The target is a ricin B lectin domain-containing protein from *Rhizoctonia solani*, and the binder is an 84-residue minibinder.

Target sequence: MPIDEGQYYIQSFDNDQKFVGTGPLPPVHPLPPAPLRTITDSLKDVFELKPLGGDNYILTHKIHHIDIGYDQNHNVSLLPLGDSTVVWAINRGNGEGRFRIKLTDSDKYWTATDDDSYAPIELHGSNGSSAQEWKFEISRQ
Starting binder, the first parent sequence: MKEKLSAEELNELFFYTSFYAAKMYVKDKISFEEALEIMMALWILIKQQYKGKTEEEKVKTLEEDKEYLKKILLLLIEDVKKNQ

Modelled complex:
Amino acid sequence: MPIDEGQYYIQSFDNDQKFVGTGPLPPVHPLPPAPLRTITDSLKDVFELKPLGGDNYILTHKIHHIDIGYDQNHNVSLLPLGDSTVVWAINRGNGEGRFRIKLTDSDKYWTATDDDSYAPIELHGSNGSSAQEWKFEISRQ
Amino acid sequence: MKEKLSAEELNELFFYTSFYAAKMYVKDKISFEEALEIMMALWILIKQQYKGKTEEEKVKTLEEDKEYLKKILLLLIEDVKKNQ
């Protein structure tokens, strides 16, 4: 397993000022599906990583207790209620502490986009770019 | 006639409107109270659309909603200032 079970902030390798989070969400229940974005440190979220064996994990948004999946536009998102669990493969990237996150059954990687501040994280085919690399920072002991 | 926004569209609207309010405050274009009022107006609109689909018997009071939005706005103001 490349990453131990635990709670983490997820940081863009391409931009060390950017972290993974939803940004502000409306205070409604049930919470609507929402994309994960590259956002600033002040807005970063905590994710729980549960290893399933090998390189495979379930990722869960800690505060909302919602598993991470993707939407019909291939944005990485809080998983819609009542549907199947998405399993993520976390592989080593190009260097120490650098990781790539992909769907287990396809060539679809978490990709930071350069077009917008706070842009949704998209699933793209492997491109060798550091925009597909992430760092995991332990959120607490 | 205007169609009801999808949940995704409401999330995007809330996200960008909240940042817009924070940016306008940081630029001295509106007061903090005016920024909060923009967020409250959007929240009221969203709440009306969700009214039939959510159980509102436990929904926070209007004052609790305002305090939540105020906390969000303060966080976004800090974020906007860091990224000037």
């Amino acid at each position: 397993m490349p990453i131990d079970e635990g709670q983490y902030y997820i940081q863009s390798f391409d931009n060390d000022q950017k972290f993974v989070g939803t940004g502000p969400l409306p205070p409604v229940h049930p919470l609507p599906p929402a994309p994960l974005r590259t956002i600033t440190d002040s807005l970063k979220d905590v994710f729980e990583l549960k290893p399933l064996g090998g390189d495979n994990y379930i990722l869960t948004h800690k505060i909302h207790h919602i598993d991470i999946g993707y939407d019909q536009n291939h944005n990485v998102s809080l998983l819609p209620l009542g549907d199947s669990t998405v399993v993520w493969a976390i592989n080593r990237g190009n260097g120490e502490g650098r990781f790539r996150i992909k769907l287990t059954d396809s060539d679809k990687y978490w990709t930071a986009t350069d077009d917008d501040s706070y842009a949704p994280i998209e699933l793209h085919g492997s491109n060798g770019s550091s925009a597909q690399e992430w760092k995991f920072e332990i959120s607490r002991q | 006639m205007k169609e009801k926004l999808s949940a995704e569209e409401l999330n995007e609207l809330f996200f960008y409107t909240s940042f817009y309010a924070a940016k306008m405050y940081v630029k001295d274009k509106i007061s903090f109270e005016e920024a909060l009022e923009i967020m409250m107006a959007l929240w009221i609109l969203i709440k009306q659309q969700y009214k039939g689909k959510t159980e509102e018997e436990k929904v926070k009071t209007l004052e609790e909603d305002k305090e939540y939005l105020k906390k969000i706005l303060l966080l976004l103001i800090e974020d906007v200032k860091k990224n000037q």

Every structure and every ranking below comes from a computational model that scores predicted interfaces; none of it has been measured.

The first candidate carries K51L + K53E, one swap in the binder's helix 2 and one in the loop after it. It ranks higher than the parent sequence and replaces it. K51 has no steady contact with the target, whereas L51 packs against the target's V28. Position 53 touches nothing before or after. A greasy side chain probably suits V28 better than a charged one, though the two swaps are not separated.

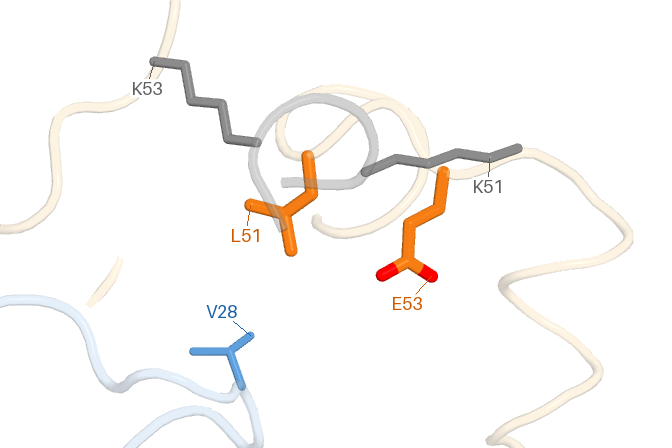
K51L and K53E in the binder, with target residue V28; the old side chains are gray, the new ones orange and the target blue. Only one of the repeated predictions is pictured each time, with dashes for its possible hydrogen bonds; the text counts only contacts that most of the models share.

Next comes E12Y + F14M + Y68V + D79L, spread over helices 1 and 3. This candidate ranks far lower, and the parent sequence stays. In the parent, E12 forms a salt bridge with the target's R37, F14 packs against P24, L25 and P26, Y68 sits on P27, and D79 hydrogen-bonds to T40 and S42. The model finds no reliable arrangement for the variant, so its new contacts cannot be read. Losing two acidic groups from polar partners is a likely part of the problem, but no swap can be blamed alone.

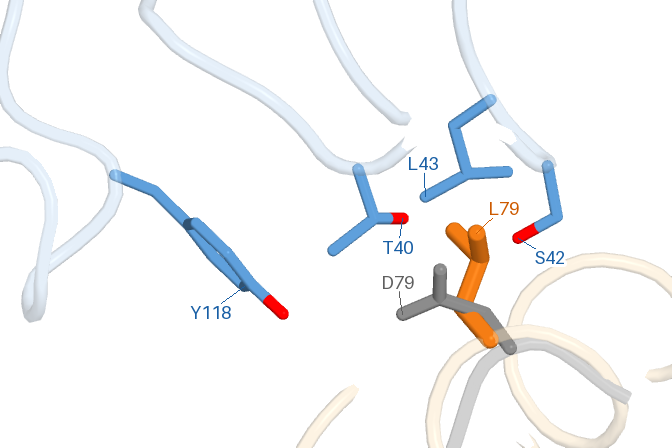
D79L in the binder, with target residues T40, S42, L43 and Y118.

The third candidate combines E8L + F14I + F15Q in helix 1 with N83T near the end of helix 3. The modelled interface deteriorates badly, and nothing is carried forward. Before the swaps, F15 is a hub, touching the target's G23, P24, R37, I39 and Y118; F14 lies beside it on the prolines, E8 hydrogen-bonds to N73, and N83 rests on T40. Again no dependable pose emerges. Glutamine is polar where phenylalanine was greasy and aromatic, which may explain some of the drop.

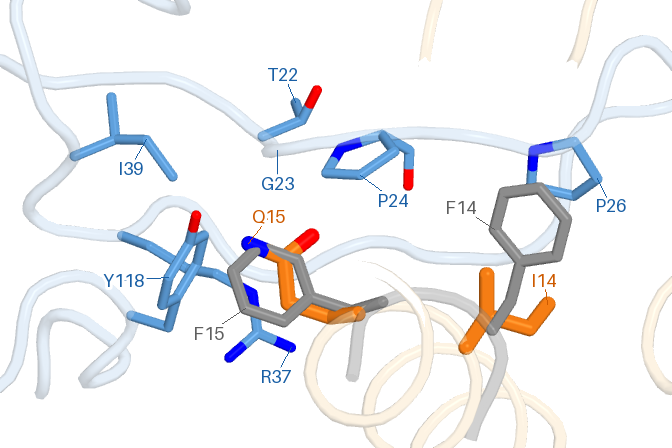
F15Q and F14I in the binder, with target residues T22, G23, P24, P26, R37, I39 and Y118.

N11Q + E12K + F14A + D79P follows, with three neighbors in helix 1 and one residue in helix 3. It ranks far lower than the parent sequence, which is kept. N11 had packed on the target's A34, while E12, F14 and D79 had the roles already described. The model cannot place this variant with confidence either. E12K puts a positive charge where a negative one had paired with the positive R37, a plausible source of repulsion, but alanine's small size at 14 and the loss of D79's acid are confounded with it.

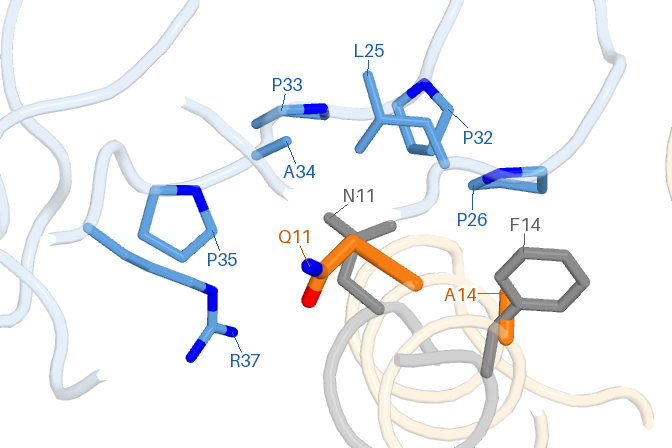
N11Q and F14A in the binder, with target residues L25, P26, P32, P33, A34, P35 and R37.

In the candidate A7P + L75K, one swap lies early in helix 1 and the other in helix 3. It ranks lower, by a plain but not a large margin, and the parent sequence stands. A7 packs on the target's P32; P7 shifts to P33. L75 only grazes L43, and K75 makes fuller contact there. Elsewhere, binder residue S18 loses its contact with P24. These small exchanges don't clearly account for the result.

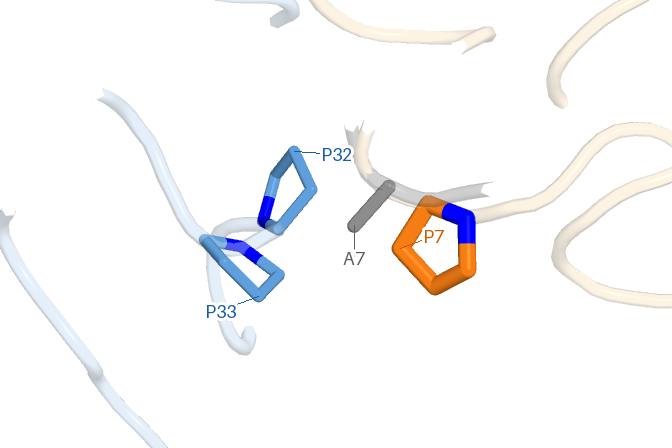
A7P in the binder, with target residues P32 and P33.

E8A + L76K pairs a helix 1 swap with one in helix 3. The candidate ranks far lower and is dropped. E8 sits near the target's D71, a like charge, yet also hydrogen-bonds to N73; alanine can do neither. L76 packs between P24 and L43. No trustworthy pose is available for the variant, but a charged lysine is a poor match for that greasy spot, which probably contributes.

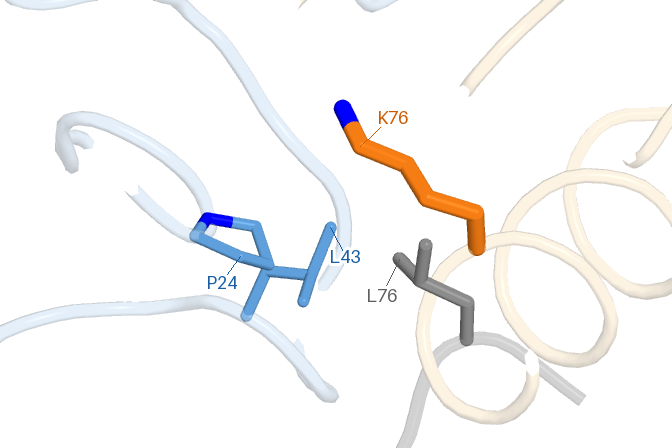
L76K in the binder, with target residues P24 and L43.

The next candidate, F19V + W43Y, trims one side chain in helix 1 and one in helix 2. It ranks about level with the parent sequence, which is retained. F19 touches the target's P24, L43 and Y118; V19 keeps only Y118. W43 covers P26, P27 and V28, while Y43 stays on P27 and adds a side-chain hydrogen bond to that residue's backbone. Y50 also gains a hydrogen bond to the backbone of P30. The new polar contacts may offset the lost packing.

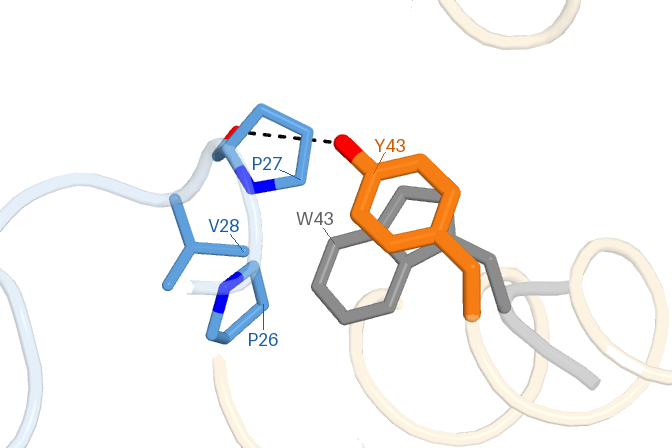
W43Y in the binder, with target residues P26, P27 and V28.

With K23R + K29E + W43L + K82R, the swaps fall in helix 1, the following loop, helix 2 and helix 3. The modelled interface improves greatly, and all four become part of the parent sequence. Positions 23 and 29 have no steady target contact, and residue 82 grazes D41 and S42 as either lysine or arginine. L43 keeps P27 but gives up P26 and V28. Around it, I46 now packs on P26, K47 on V28, and Y50 hydrogen-bonds to the backbone of P30. A smaller residue at 43 may let these neighbors in, but the contacts don't fully explain so large a gain.

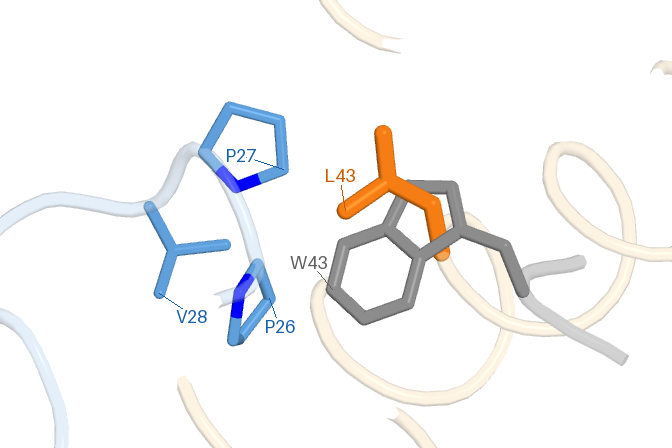
W43L in the binder, with target residues P26, P27 and V28.

F14I + F15Y changes two adjacent aromatics in helix 1. The candidate ranks far lower, so both phenylalanines remain. I14 holds on to the target's P26 but loses P24 and L25. Y15 still meets P24, R37 and Y118, though not G23. Farther off, F19 loses P24 and Y50 loses V28. Isoleucine's smaller, non-aromatic side chain probably covers the prolines less well; what Y15 adds to the loss is unclear.

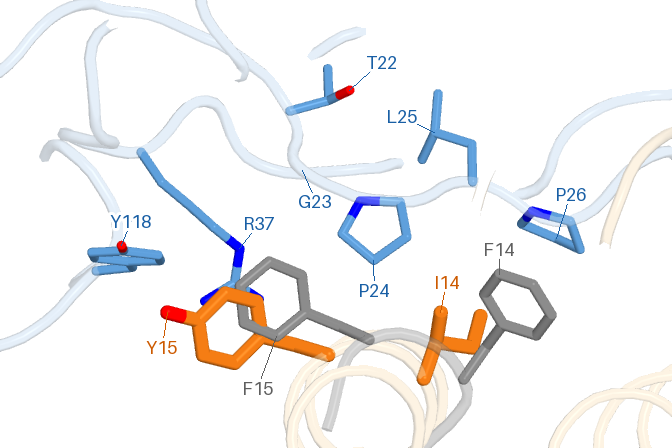
F15Y and F14I in the binder, with target residues T22, G23, P24, L25, P26, R37 and Y118.

Now N11W + L51H, in helices 1 and 2. The candidate ranks far lower, even though W11 touches more of the target than N11 did: L25, P26, L31, P33, A34 and P35, plus a hydrogen bond to the backbone of P33. H51, by contrast, loses the packing on V28 that L51 provides, and I46 comes away from P26. The more polar histidine may suit V28 poorly, but the drop cannot be assigned to either swap. More contacts do not guarantee a better ranking.

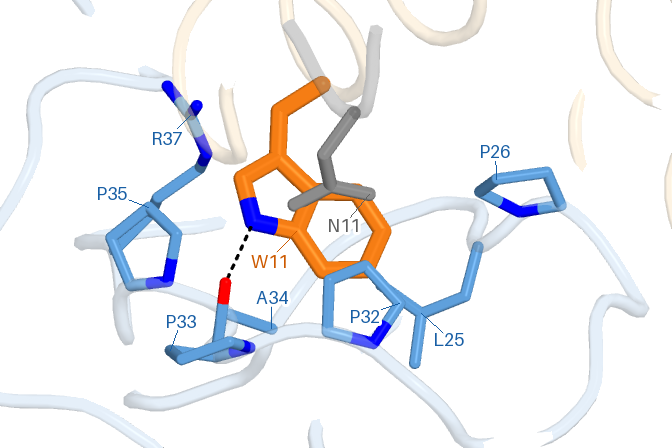
N11W in the binder, with target residues L25, P26, P32, P33, A34, P35 and R37.

F14L + Y50N + L76V + D79E touches all three helices. It ranks far lower, and the parent sequence is unchanged. L14 loses the target's P24. Y50 had packed on V28, P30, L31 and P32 and hydrogen-bonded to the backbone of P30 and L31; N50 reaches nothing steadily. V76 only skims P24 and L43. E79, however, keeps the hydrogen bonds to T40, S42 and Y118. The likelier cost is therefore the three smaller side chains, taken together.

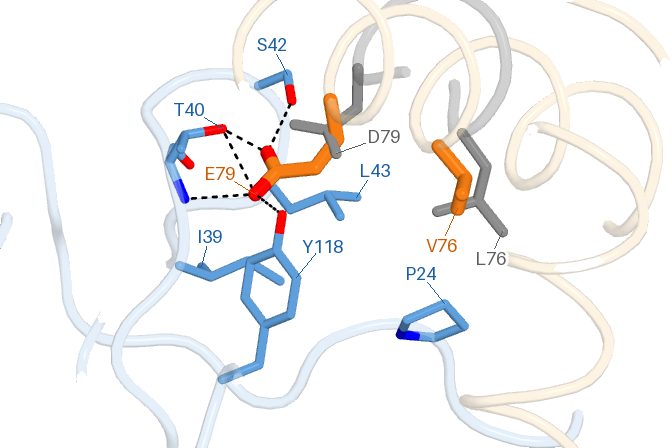
D79E and L76V in the binder, with target residues P24, I39, T40, S42, L43 and Y118.

The candidate F19A + R82K has one swap in helix 1 and one in helix 3. It falls far below the parent sequence. F19 spans the target's P24, L43 and Y118, whereas A19 just grazes Y118. K82 gains a salt bridge with D41, which evidently does not rescue the ranking. Alanine is probably too small to fill the space at 19; the larger valine held level earlier, in different company.

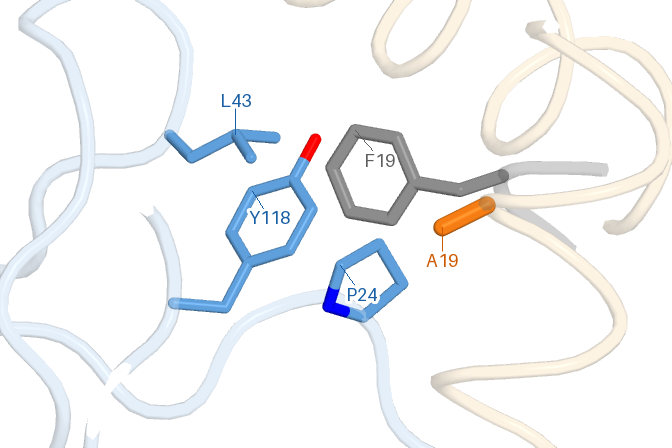
F19A in the binder, with target residues P24, L43 and Y118.

A7P returns in A7P + N11S, both in helix 1. This candidate ranks higher, and P7 and S11 enter the parent sequence. Residue 7 grazes the target's P32 and P33 with either side chain. N11 packs on P32, while S11 instead places a hydrogen bond on the backbone of P33. A small polar side chain seems to suit this spot, though the pair was tried together. A7P ranked lower beside L75K, so its effect depends on context or is outweighed by its partners.

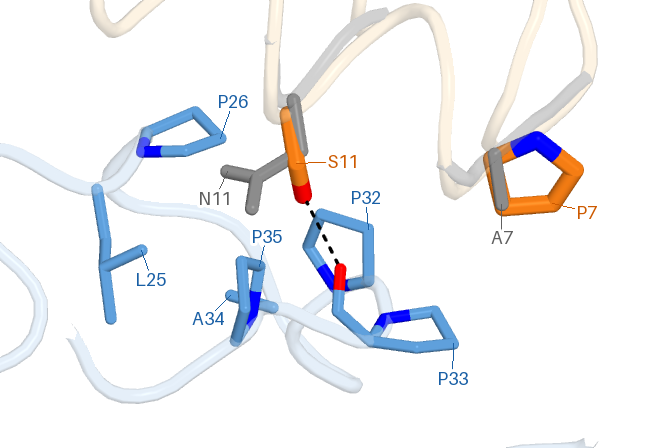
N11S and A7P in the binder, with target residues L25, P26, P32, P33, A34 and P35.

F15Q + D65I swaps one residue in helix 1 and one in helix 3. The ranking drops far below the parent's. Q15 gains side-chain hydrogen bonds to the backbone of the target's T22 and P24 and still packs on G23, P24 and R37, but it loses Y118. Residue 65 grazes P27 before and after. Suspicion therefore leans toward position 15, where a polar amide seems a poor stand-in for an aromatic ring.

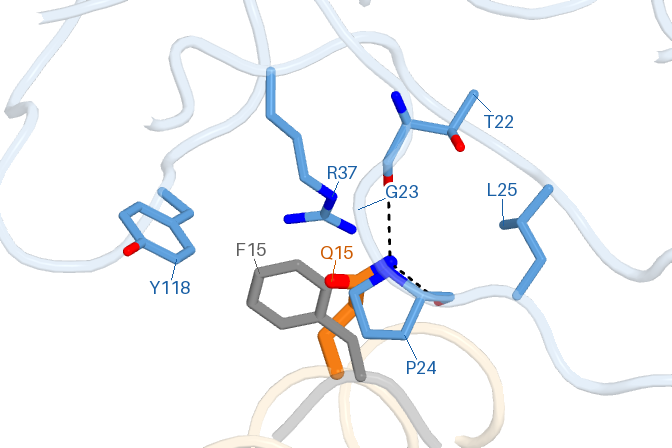
F15Q in the binder, with target residues T22, G23, P24, L25, R37 and Y118.

S18D + Y50R + L75Y + L76Q again involves all three helices. The modelled interface deteriorates badly. D18 barely meets the target's P24, where S18 packed. R50 keeps a hydrogen bond to the backbone of P30 but loses its packing on V28, P30, L31 and P32. Y75 and Q76 both loosen their hold on L43, and Q76 also leaves P24. Charged or polar groups replacing greasy contact is the likely theme, with the blame shared.

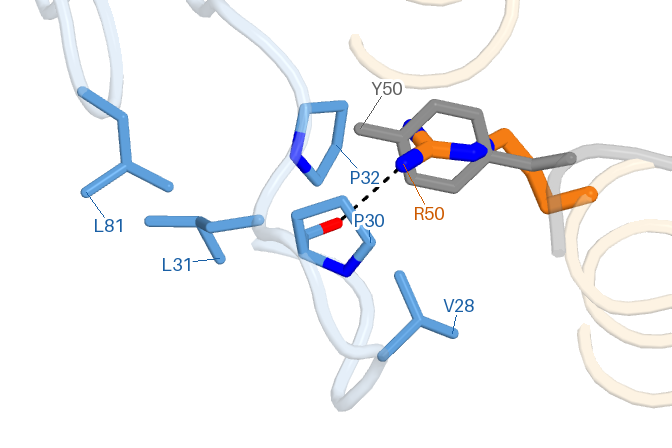
Y50R in the binder, with target residues V28, P30, L31, P32 and L81.

F14W + Y68L exchanges one aromatic for another in helix 1 and removes one in helix 3. The result is roughly level, so the parent sequence stays. W14 keeps the target's P24, L25 and P26, adds P27, and hydrogen-bonds to the backbone of L25. L68 still packs on P27, as Y68 does. Preserving a large aromatic at 14 probably helps this candidate keep pace.

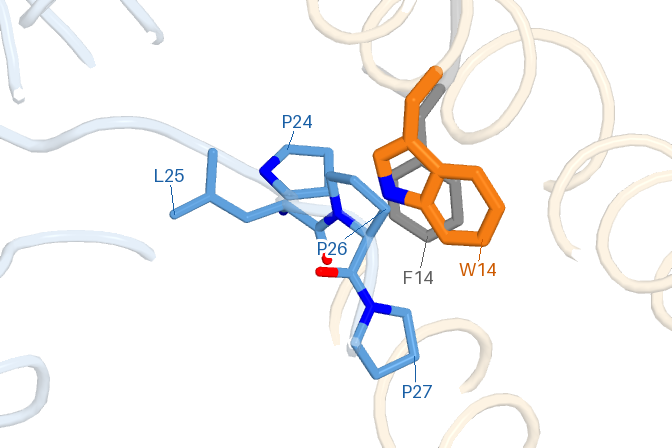
F14W in the binder, with target residues P24, L25, P26 and P27.

P7F + S11V + F15I + N83Q places three swaps in helix 1 and one in helix 3. It ranks far lower. F7 and V11 both pack on the target's P32, and V11 reaches P26, but the serine's hydrogen bond to P33 is gone. I15 keeps only P24, losing G23, R37 and Y118. Q83 gains a hydrogen bond to Y118, while Y50 loses V28 and its hydrogen bonds to P30 and L31. The non-aromatic I15 may be a major cost, but it is not isolated.

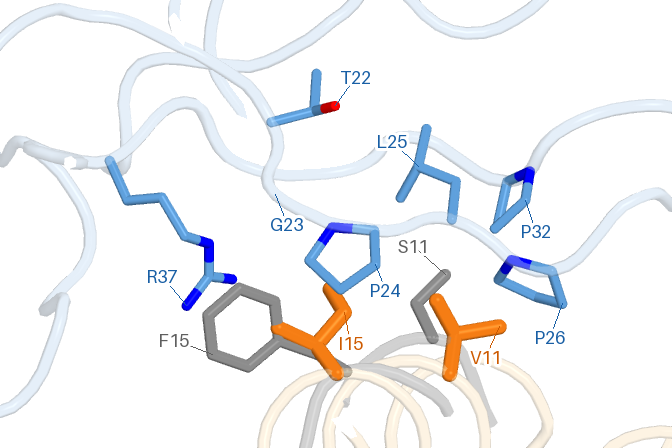
F15I and S11V in the binder, with target residues T22, G23, P24, L25, P26, P32 and R37.

P7I + L43I + Y68I + L69K follows, with swaps in every helix. The candidate ranks far lower. I43 and I68 still pack on the target's P27, and I7 now packs on P32. K69, though, loses the contact with P27 that L69 makes, and Y50 again loses V28 and its hydrogen bonds to P30 and L31. Lysine's charge probably fits poorly beside a proline here, but the other three swaps may matter too.

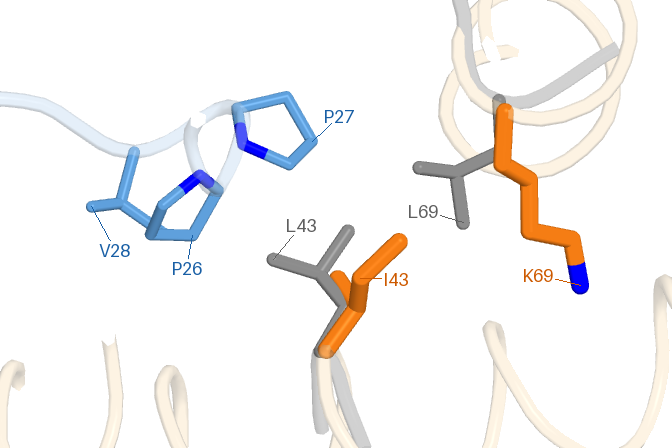
L43I and L69K in the binder, with target residues P26, P27 and V28.

The last candidate is F14L + R82G, in helices 1 and 3. It ranks far lower, leaving the parent sequence as it was. L14 keeps the target's L25 and P26 but loses P24, and S18 leaves P24 as well. G82 gives up only a glancing contact with D41 and S42. The smaller, non-aromatic side chain at 14 is the likelier cause, without being proven so.

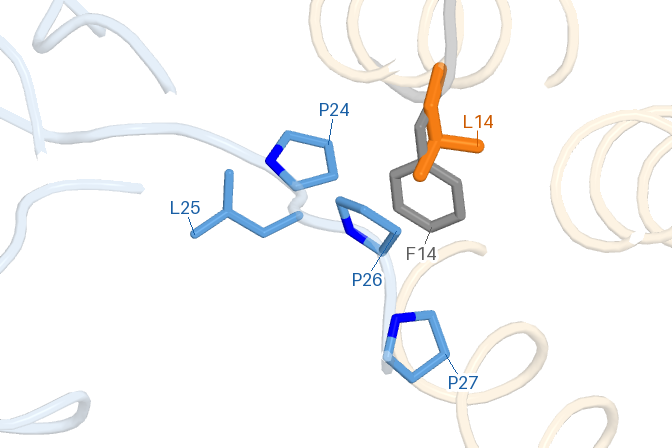
F14L in the binder, with target residues P24, L25, P26 and P27.

The best design overall is thus the one that took up P7 and S11, and it ranks far higher than the starting binder.

Final binder sequence: MKEKLSPEELSELFFYTSFYAARMYVKDEISFEEALEIMMALLILIKQQYLGETEEEKVKTLEEDKEYLKKILLLLIEDVKRNQ

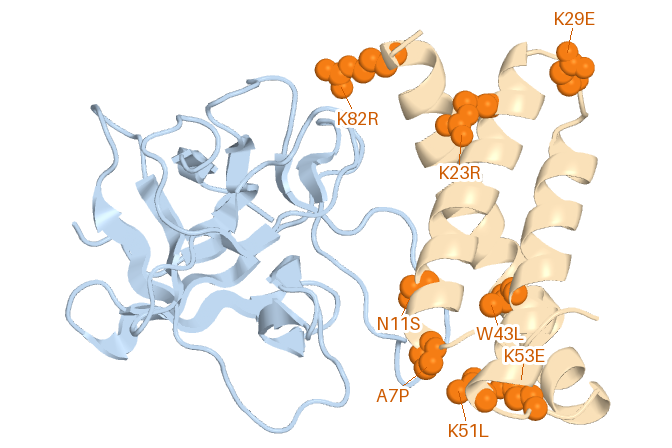
The whole final complex, with the target in pale blue, the binder in pale orange and the side chains that differ from the start as orange spheres.

This target presents a proline-rich, largely greasy loop surface edged by a few polar groups, and the predictions favor a binder that matches both. At 14, they favor a large aromatic: tryptophan kept pace, while every smaller residue ranked far lower, always in company. Phenylalanine at 15 also looks important, since glutamine, tyrosine and isoleucine all accompanied large drops. Position 19 wants bulk, with valine tolerated once and alanine not. Y50 should keep both its packing and its hydrogen bonds to the P30–L31 backbone. Leucines serve well at 43, 51, 69 and 76, though the evidence at each comes from combined swaps. Serine at 11 appears to suit the P33 backbone. Among the polar contacts, E12 opposite R37 and D79 beside T40, S42 and Y118 are best left alone; even glutamate at 79 came with a large drop, though three other swaps came with it. What to avoid, on these predictions, is shrinking the central aromatics, putting charge into the greasy patch, or judging a swap by its number of contacts alone.